User: What chemical problem does a binder face on this LexA family protein from Neokomagataea? I am starting from a 63-residue minibinder.

Target: MTSYKGDRTTGFASPAAEACEGPVDLIAVLDLTRPQRYPMRVTGQSLESRGVRDGDIVIVDTALPLQAGRLVIACLNETLTLATVTRDQKGWWLQAATPGVPPRQLSSQEEIMLWGIVDGLVRLDP

Starting binder: MELLELIEKLLEILKKKYKKFKKKMKKIFKKKDKANDEFFDQFWQNFDEIFQEIMEKLEKKLN

Backbone model:
């Protein structure tokens, strides 16, 4: 995947939502019938700079290859969290959305498990 | 096919997918030696609540 700028088109554009609520909801349901696509609810406000609000539902794709700069869902210390993945010469790193948390290296002995890559947004109450 | 029938079919597909996903994830977490019953319960509740909310909003728009 080489172009994710401007996020996916599966995000519901709030300005046009009233005219397209029925068909747009069905498109989201159809997308979620794909075996690798799963919804996850966002809590908190630390990702507003990425256009993700508290209460949003992100679409997680469990089959996409890892790509630097993407939001991912990871299990960190037995907690599911949203994070940005980055890459440098030492490998892949996970930057949690929580301010002040240092980045964690994915290749370390730490108990980190990636679930999937965020590849869409559903906003039920815009 | 009527729109209502299509929606009911899509909801059935989502229910099956959720059950399959739940079984798959239980196997994955069991293998990692970090099984935590509270974590699994919260994880599944999240999916159940989201699917239920989506289904309810879809049914509401049909009326």
């Amino acid at each position: 995947m080489t172009s994710y700028k401007g996020d996916r088109t599966t995000g519901f554009a709030s300005p046009a939502a009233e005219a397209c609520e029925g068909p747009v909801d069905l498109i989201a349901v159809l997308d979620l019938t794909r075996p690798q696509r799963y919804p996850m609810r966002v809590t908190g406000q630390s990702l507003e700079s990425r256009g993700v609000r508290d209460g949003d539902i992100v679409i997680v794709d469990t089959a996409l290859p890892l790509q630097a700069g993407r939001l991912v869902i990871a299990c960190l210390n037995e907690t599911l969290t949203l994070a940005t993945v980055t890459r440098d010469q030492k490998g892949w790193w996970l930057q949690a959305a929580t301010p002040g948390v240092p980045p964690r290296q994915l290749s370390s002995q730490e108990e980190i498990m990636l679930w999937g890559i965020v590849d869409g947004l559903v906003r039920l109450d815009p | 096919m009527e729109l209502l029938e299509l929606i009911e079919k899509l909801l059935e597909i989502l229910k099956k997918k959720y059950k399959k996903f739940k079984k798959k994830m239980k196997k994955i977490f069991k293998k990692k030696d970090k099984a935590n019953d509270e974590f699994f319960d919260q994880f599944w509740q999240n999916f159940d609540e989201i699917f239920q909310e989506i289904m309810e909003k879809l049914e509401k728009k049909l009326n």

Model: It has to cover a largely greasy surface spread over helix, strands and loops, while accommodating the charges and backbone groups scattered through it. The binder's first helix lies against target Val29, Leu32, Thr33 and Trp115, and its second runs across target Pro39, Met40 and Arg41 toward Leu124 and Asp125. All structures and binding effects here are computed predictions, not measurements.

User: How does L14I+F47S compare with the starting design, our initial baseline?

Model: It probably underperforms. Binder Leu14 only grazes target Leu32, while Phe47 rests on target Pro39. The variant has no reliable pose. Replacing an aromatic ring with a small hydroxyl side chain plausibly costs packing, but the two mutations cannot be separated.

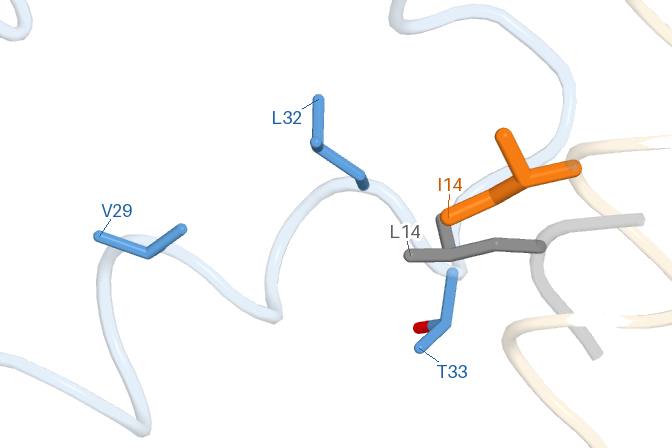
L14I near target Val29, Leu32 and Thr33, with the old side chain gray, the new one orange and target residues blue. Dashes in these pictures mark polar contacts in a single prediction; the discussion ignores those that don't recur across predictions.

User: What does F29M+F51Y do to affinity?

Model: It has no discernible predicted effect. Binder Phe29, in the loop between the helices, touches target Cys75, whereas methionine finds no lasting partner. Position 51 makes no consistent contact either way. New packing by the first helix may compensate, and the baseline stays.

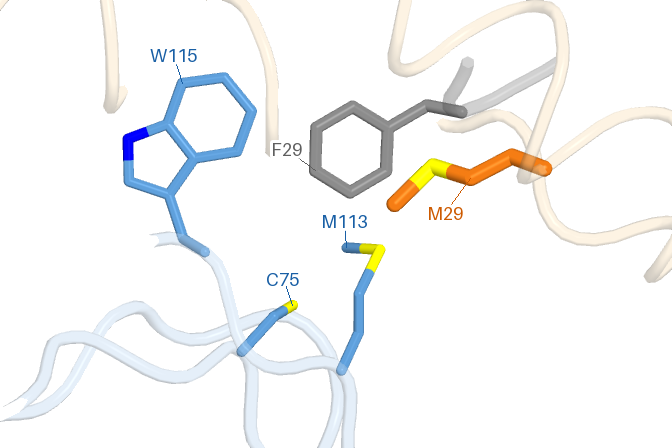
F29M beside target Cys75, Met113 and Trp115.

User: Does L10M+I54R weaken the interaction?

Model: Yes, it is predicted to, and no dependable pose emerges. Binder Leu10 sits against target Val29, and Ile54 brushes target Val29, Leu32 and Leu124. A charged arginine seems ill suited to those nonpolar neighbors, although the methionine could also contribute.

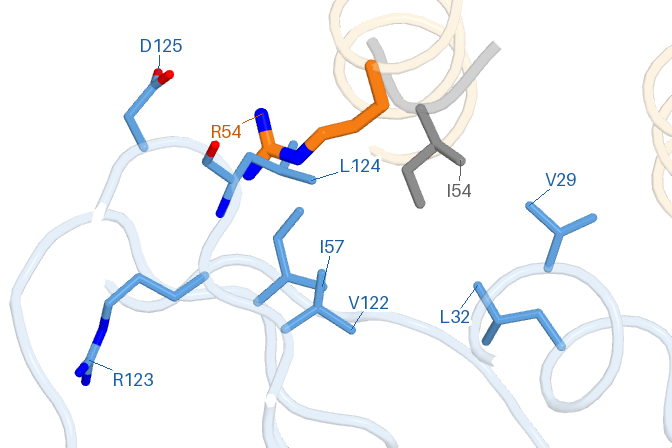
I54R overlaid on the earlier pose, among target residues including Val29, Leu32, Ile57 and Leu124.

User: Should I expect L14K to boost binding?

Model: No, expect a decline. Binder Leu14 has only marginal contact with target Leu32, yet lysine there leaves the complex without a well-defined pose. The likely cost is bringing a charge into a hydrophobic environment.

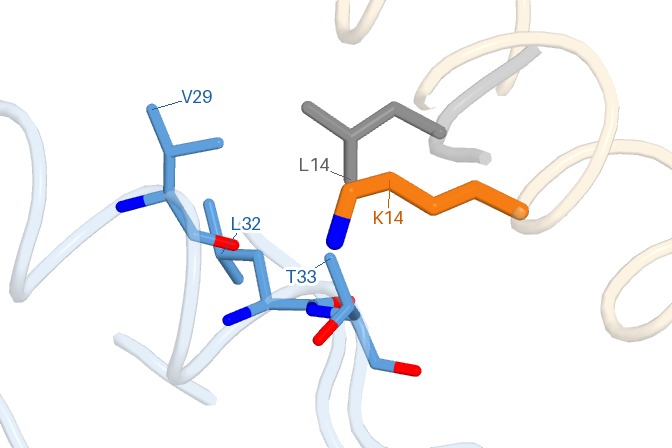
L14K overlaid on the earlier pose, near target Val29, Leu32 and Thr33.

User: How does I50A measure up against the baseline?

Model: It probably outperforms it by a wide margin. Binder Ile50, on the second helix, contacts target Pro39, Met40, Arg41 and Ile57. Alanine keeps all but Arg41, and the pose shifts: binder Asn46 forms a backbone-to-backbone hydrogen bond with target Arg41, and binder Ile54 reaches target Pro39. The branched side chain may have been holding the helix away from the strand. This variant becomes the baseline.

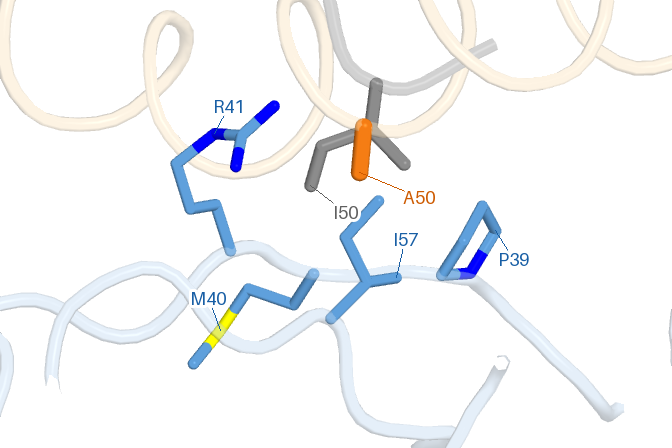
I50A against target Pro39, Met40, Arg41 and Ile57.

User: What is the effect of F29L on affinity?

Model: None is discernible in the prediction. In the shifted pose, binder position 29 has no stable target contact as either phenylalanine or leucine, so there seems little to lose. Phe29 stays.

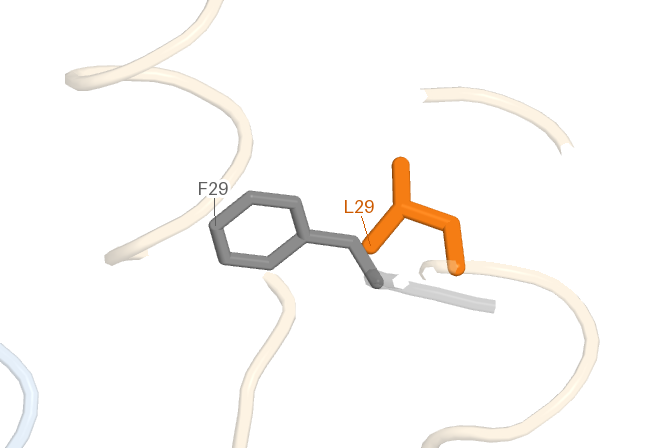
F29L, with no target residue close enough to draw.

User: Does F47L+F51M loosen the complex?

Model: Yes, the prediction is a much weaker interaction. Binder Phe47 covers target Tyr38 and Pro39, but leucine retains only Tyr38. Position 51 touches Pro39 both before and after. Aromatic faces pack well against proline, so removing both rings may be the cost, though neither mutation is isolated.

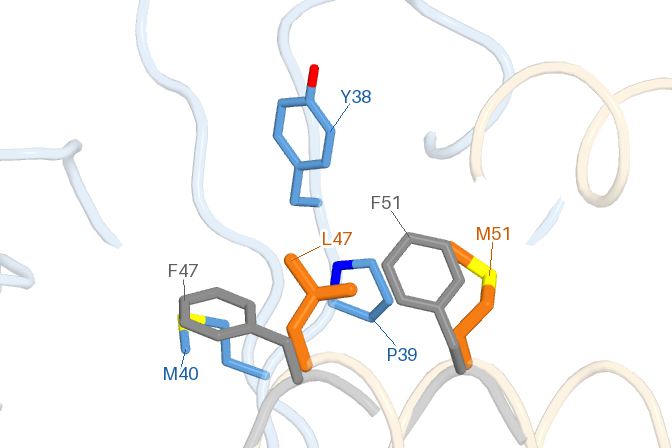
F47L+F51M beside target Tyr38, Pro39 and Met40.

User: Is N46D likely to improve binding?

Model: No, expect a steep decline. Binder Asn46 makes the backbone hydrogen bond to target Arg41, and with aspartate no convincing pose remains. Aspartate has the same backbone, so its side chain is presumably the problem, perhaps because it puts a charge against the target strand.

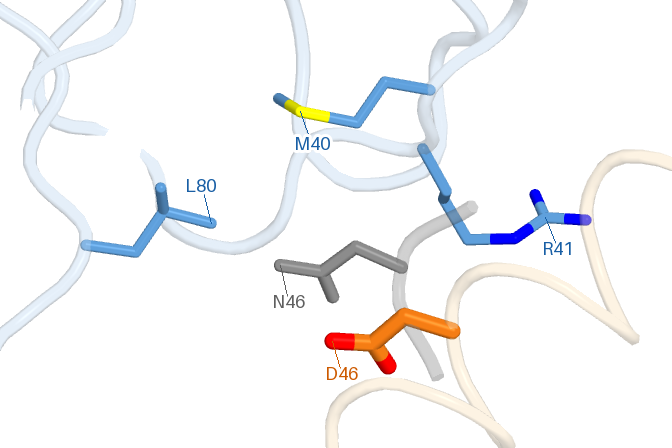
N46D overlaid on the earlier pose, near target Met40, Arg41 and Leu80.

User: How does A35I+E49D fare against the baseline?

Model: It probably outperforms it. Binder Ala35, in the loop, has no regular partner, whereas isoleucine reaches target Trp115. Binder Asp49 preserves the salt bridge that Glu49 makes with target Arg41, and binder Asn36 gains a hydrogen bond to target Glu78. Added hydrophobic coverage is a plausible explanation, but the shorter acid may help too. Both mutations carry forward.

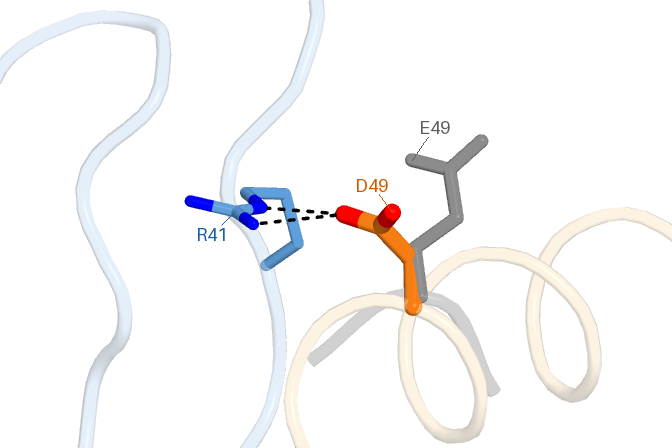
E49D next to target Arg41.

User: How does F47M+K60R change affinity?

Model: Predicted affinity decreases. Binder Met47 keeps the phenylalanine's contacts with target Tyr38 and Met40 but loses Pro39, and the Asn36 hydrogen bond to target Glu78 disappears. Binder position 60 stays unengaged. This again suggests that Pro39 suits an aromatic partner, without proving it.

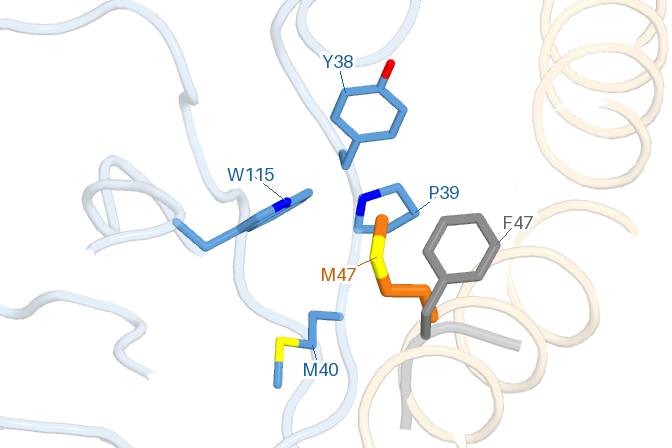
F47M near target Tyr38, Pro39, Met40 and Trp115.

User: Does M25Y+K61M weaken the interaction?

Model: No, it is predicted to tighten. At the end of the second helix, binder Lys61 touches target Pro23, and methionine adds Leu26, a sensible match for an uncharged chain. Binder Tyr25 gives up Met25's contact with target Trp115, while nearby Phe29 gains target Met113. Either mutation could be responsible, and both join the baseline.

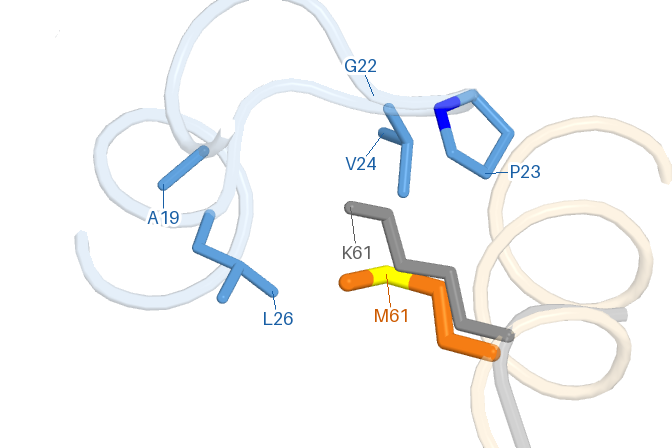
K61M near target residues including Pro23, Val24 and Leu26.

User: Should I expect a boost from F29L on this baseline?

Model: No, expect a decline. Binder Phe29 now nestles against target Cys75, Met113 and Trp115, and leucine holds none of them. The mutation that was neutral earlier appears costly once the ring has a patch to cover.

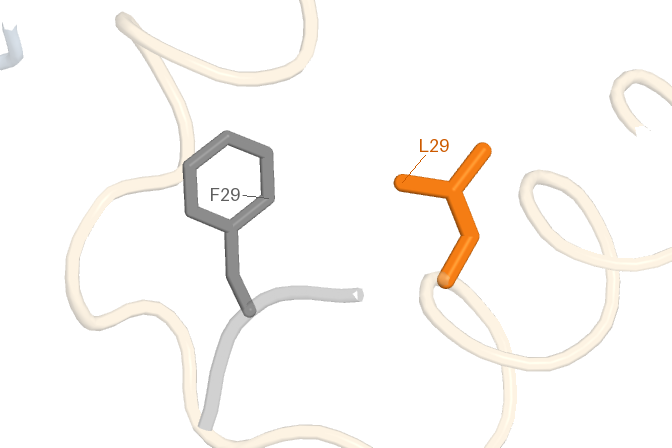
F29L with the old binder laid onto the new pose and no target residue close enough to draw.

User: How does L6I compare with the baseline?

Model: It probably matches it. Neither side chain at this early position in the binder's first helix engages the target consistently, so the swap has little to act on. Leu6 stays.

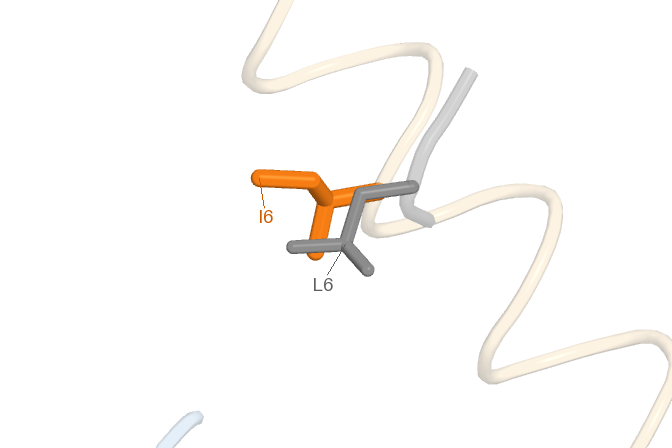
L6I, with no target residue near enough to show.

User: What does L10Y+I13F do to affinity?

Model: Predicted affinity is about unchanged. Binder Leu10 contacts target Val29 and Leu30, while tyrosine instead touches Ile27 and Thr33 and hydrogen bonds to the Leu32 backbone. Binder position 13 keeps target Thr33. Contacts elsewhere both appear and vanish, suggesting an even trade, and neither mutation is kept.

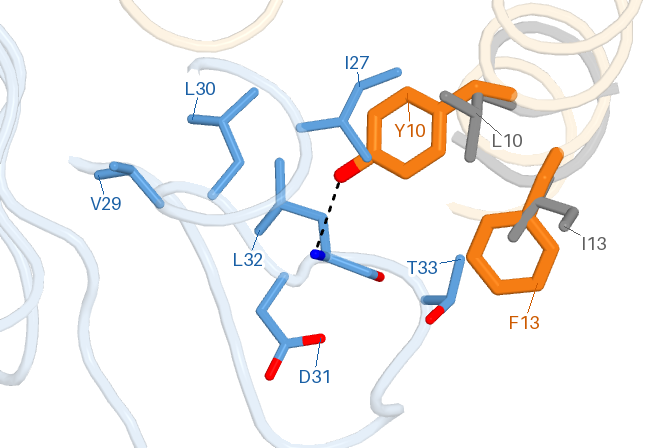
L10Y+I13F along target Ile27, Val29, Leu30, Leu32 and Thr33.

User: Does D33G+E53L weaken binding?

Model: Yes, sharply, according to the prediction. Binder Glu53 forms a salt bridge with target Arg41 and touches Leu124. Leucine packs against Arg41, Ile57 and Leu124 but cannot pair with a charge, and binder Asp49 loses its salt bridge too. Leaving the arginine without those acids probably outweighs the extra packing. Binder position 33 makes no lasting contact, though glycine could loosen the loop.

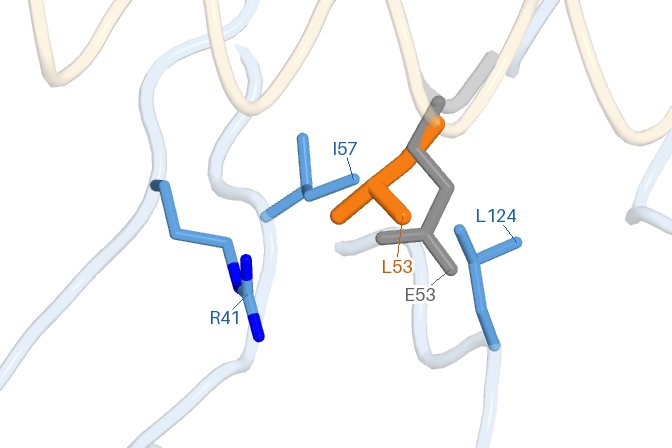
E53L beside target Arg41, Ile57 and Leu124.

User: Should I expect F29L+K60R to help?

Model: No, binding is expected to fall. Binder Arg60 gains a salt bridge to target Asp125 that Lys60 lacks, but Leu29 again abandons target Cys75, Met113 and Trp115. Since F29L alone is unfavorable on this baseline, the new charge pair apparently fails to make up for it.

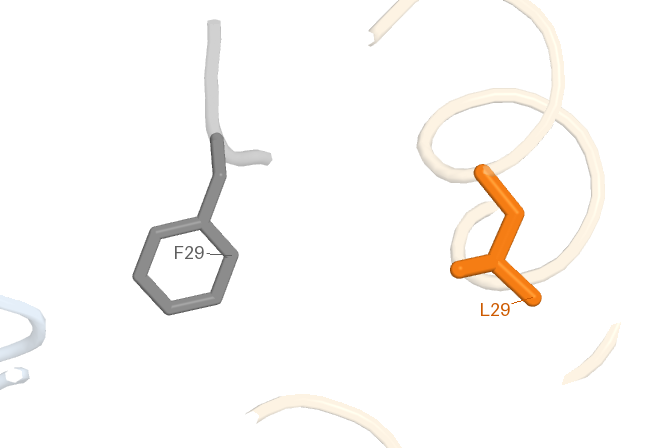
F29L shown by laying the old binder onto the new pose, with no target residue in drawing range.

User: How does N46D compare with the present baseline?

Model: It probably underperforms by a wide margin. Besides its backbone-to-backbone bond with target Arg41, binder Asn46 now makes a further hydrogen bond to that backbone and another to Thr43, and packs against Met40 and Leu80. Aspartate keeps only the backbone pairing and the Met40 contact. An amide can donate hydrogen bonds while a carboxylate cannot, which may explain the large predicted loss on both baselines.

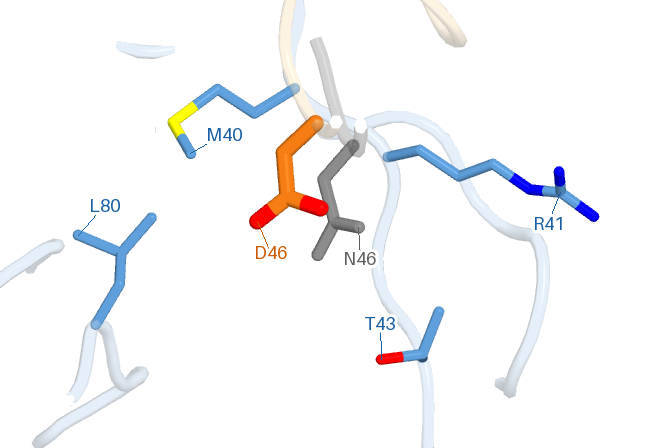
N46D among target Met40, Arg41, Thr43 and Leu80.

User: Which design comes out best overall?

Model: The one carrying M25Y+A35I+E49D+I50A+K61M. It is predicted to bind far better than the start, with a confidently modelled interface.

Final binder: MELLELIEKLLEILKKKYKKFKKKYKKIFKKKDKINDEFFDQFWQNFDDAFQEIMEKLEKMLN

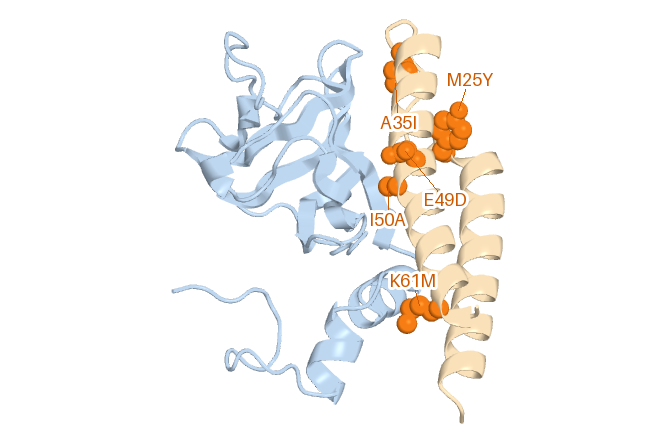
The final complex, with the target pale blue, the binder pale orange and side chains that differ from the start as orange spheres.

User: What does this target want from a binder?

Model: The predictions favor a second helix that sits snugly on the strand around target Pro39, Met40 and Arg41. That means a small alanine at binder position 50 and a neutral, hydrogen-bonding asparagine at 46. They also appear to favor phenylalanine at 47 over target Tyr38 and Pro39, and acids at 49 and 53 facing target Arg41, although that evidence comes from paired mutations.

Around this core, they favor hydrophobic coverage: binder Phe29 and Ile35 on the patch formed by target Cys75, Met113 and Trp115, Leu14 by target Leu32, Ile54 by target Pro39 and Ile57, and possibly Met61 by target Pro23 and Leu26. Binder Lys17's hydrogen bonds to the target backbone and the packing of Phe39 and Phe43 persist from start to finish, but are untested. Positions 6, 10 and 13 seem more tolerant.

The changes to avoid, on these predictions, are aspartate at 46, a return to isoleucine at 50, lysine at 14 and leucine at 29 once the ring is engaged. Arginine at 54, a nonaromatic residue at 47 and removal of the acid at 53 also look risky.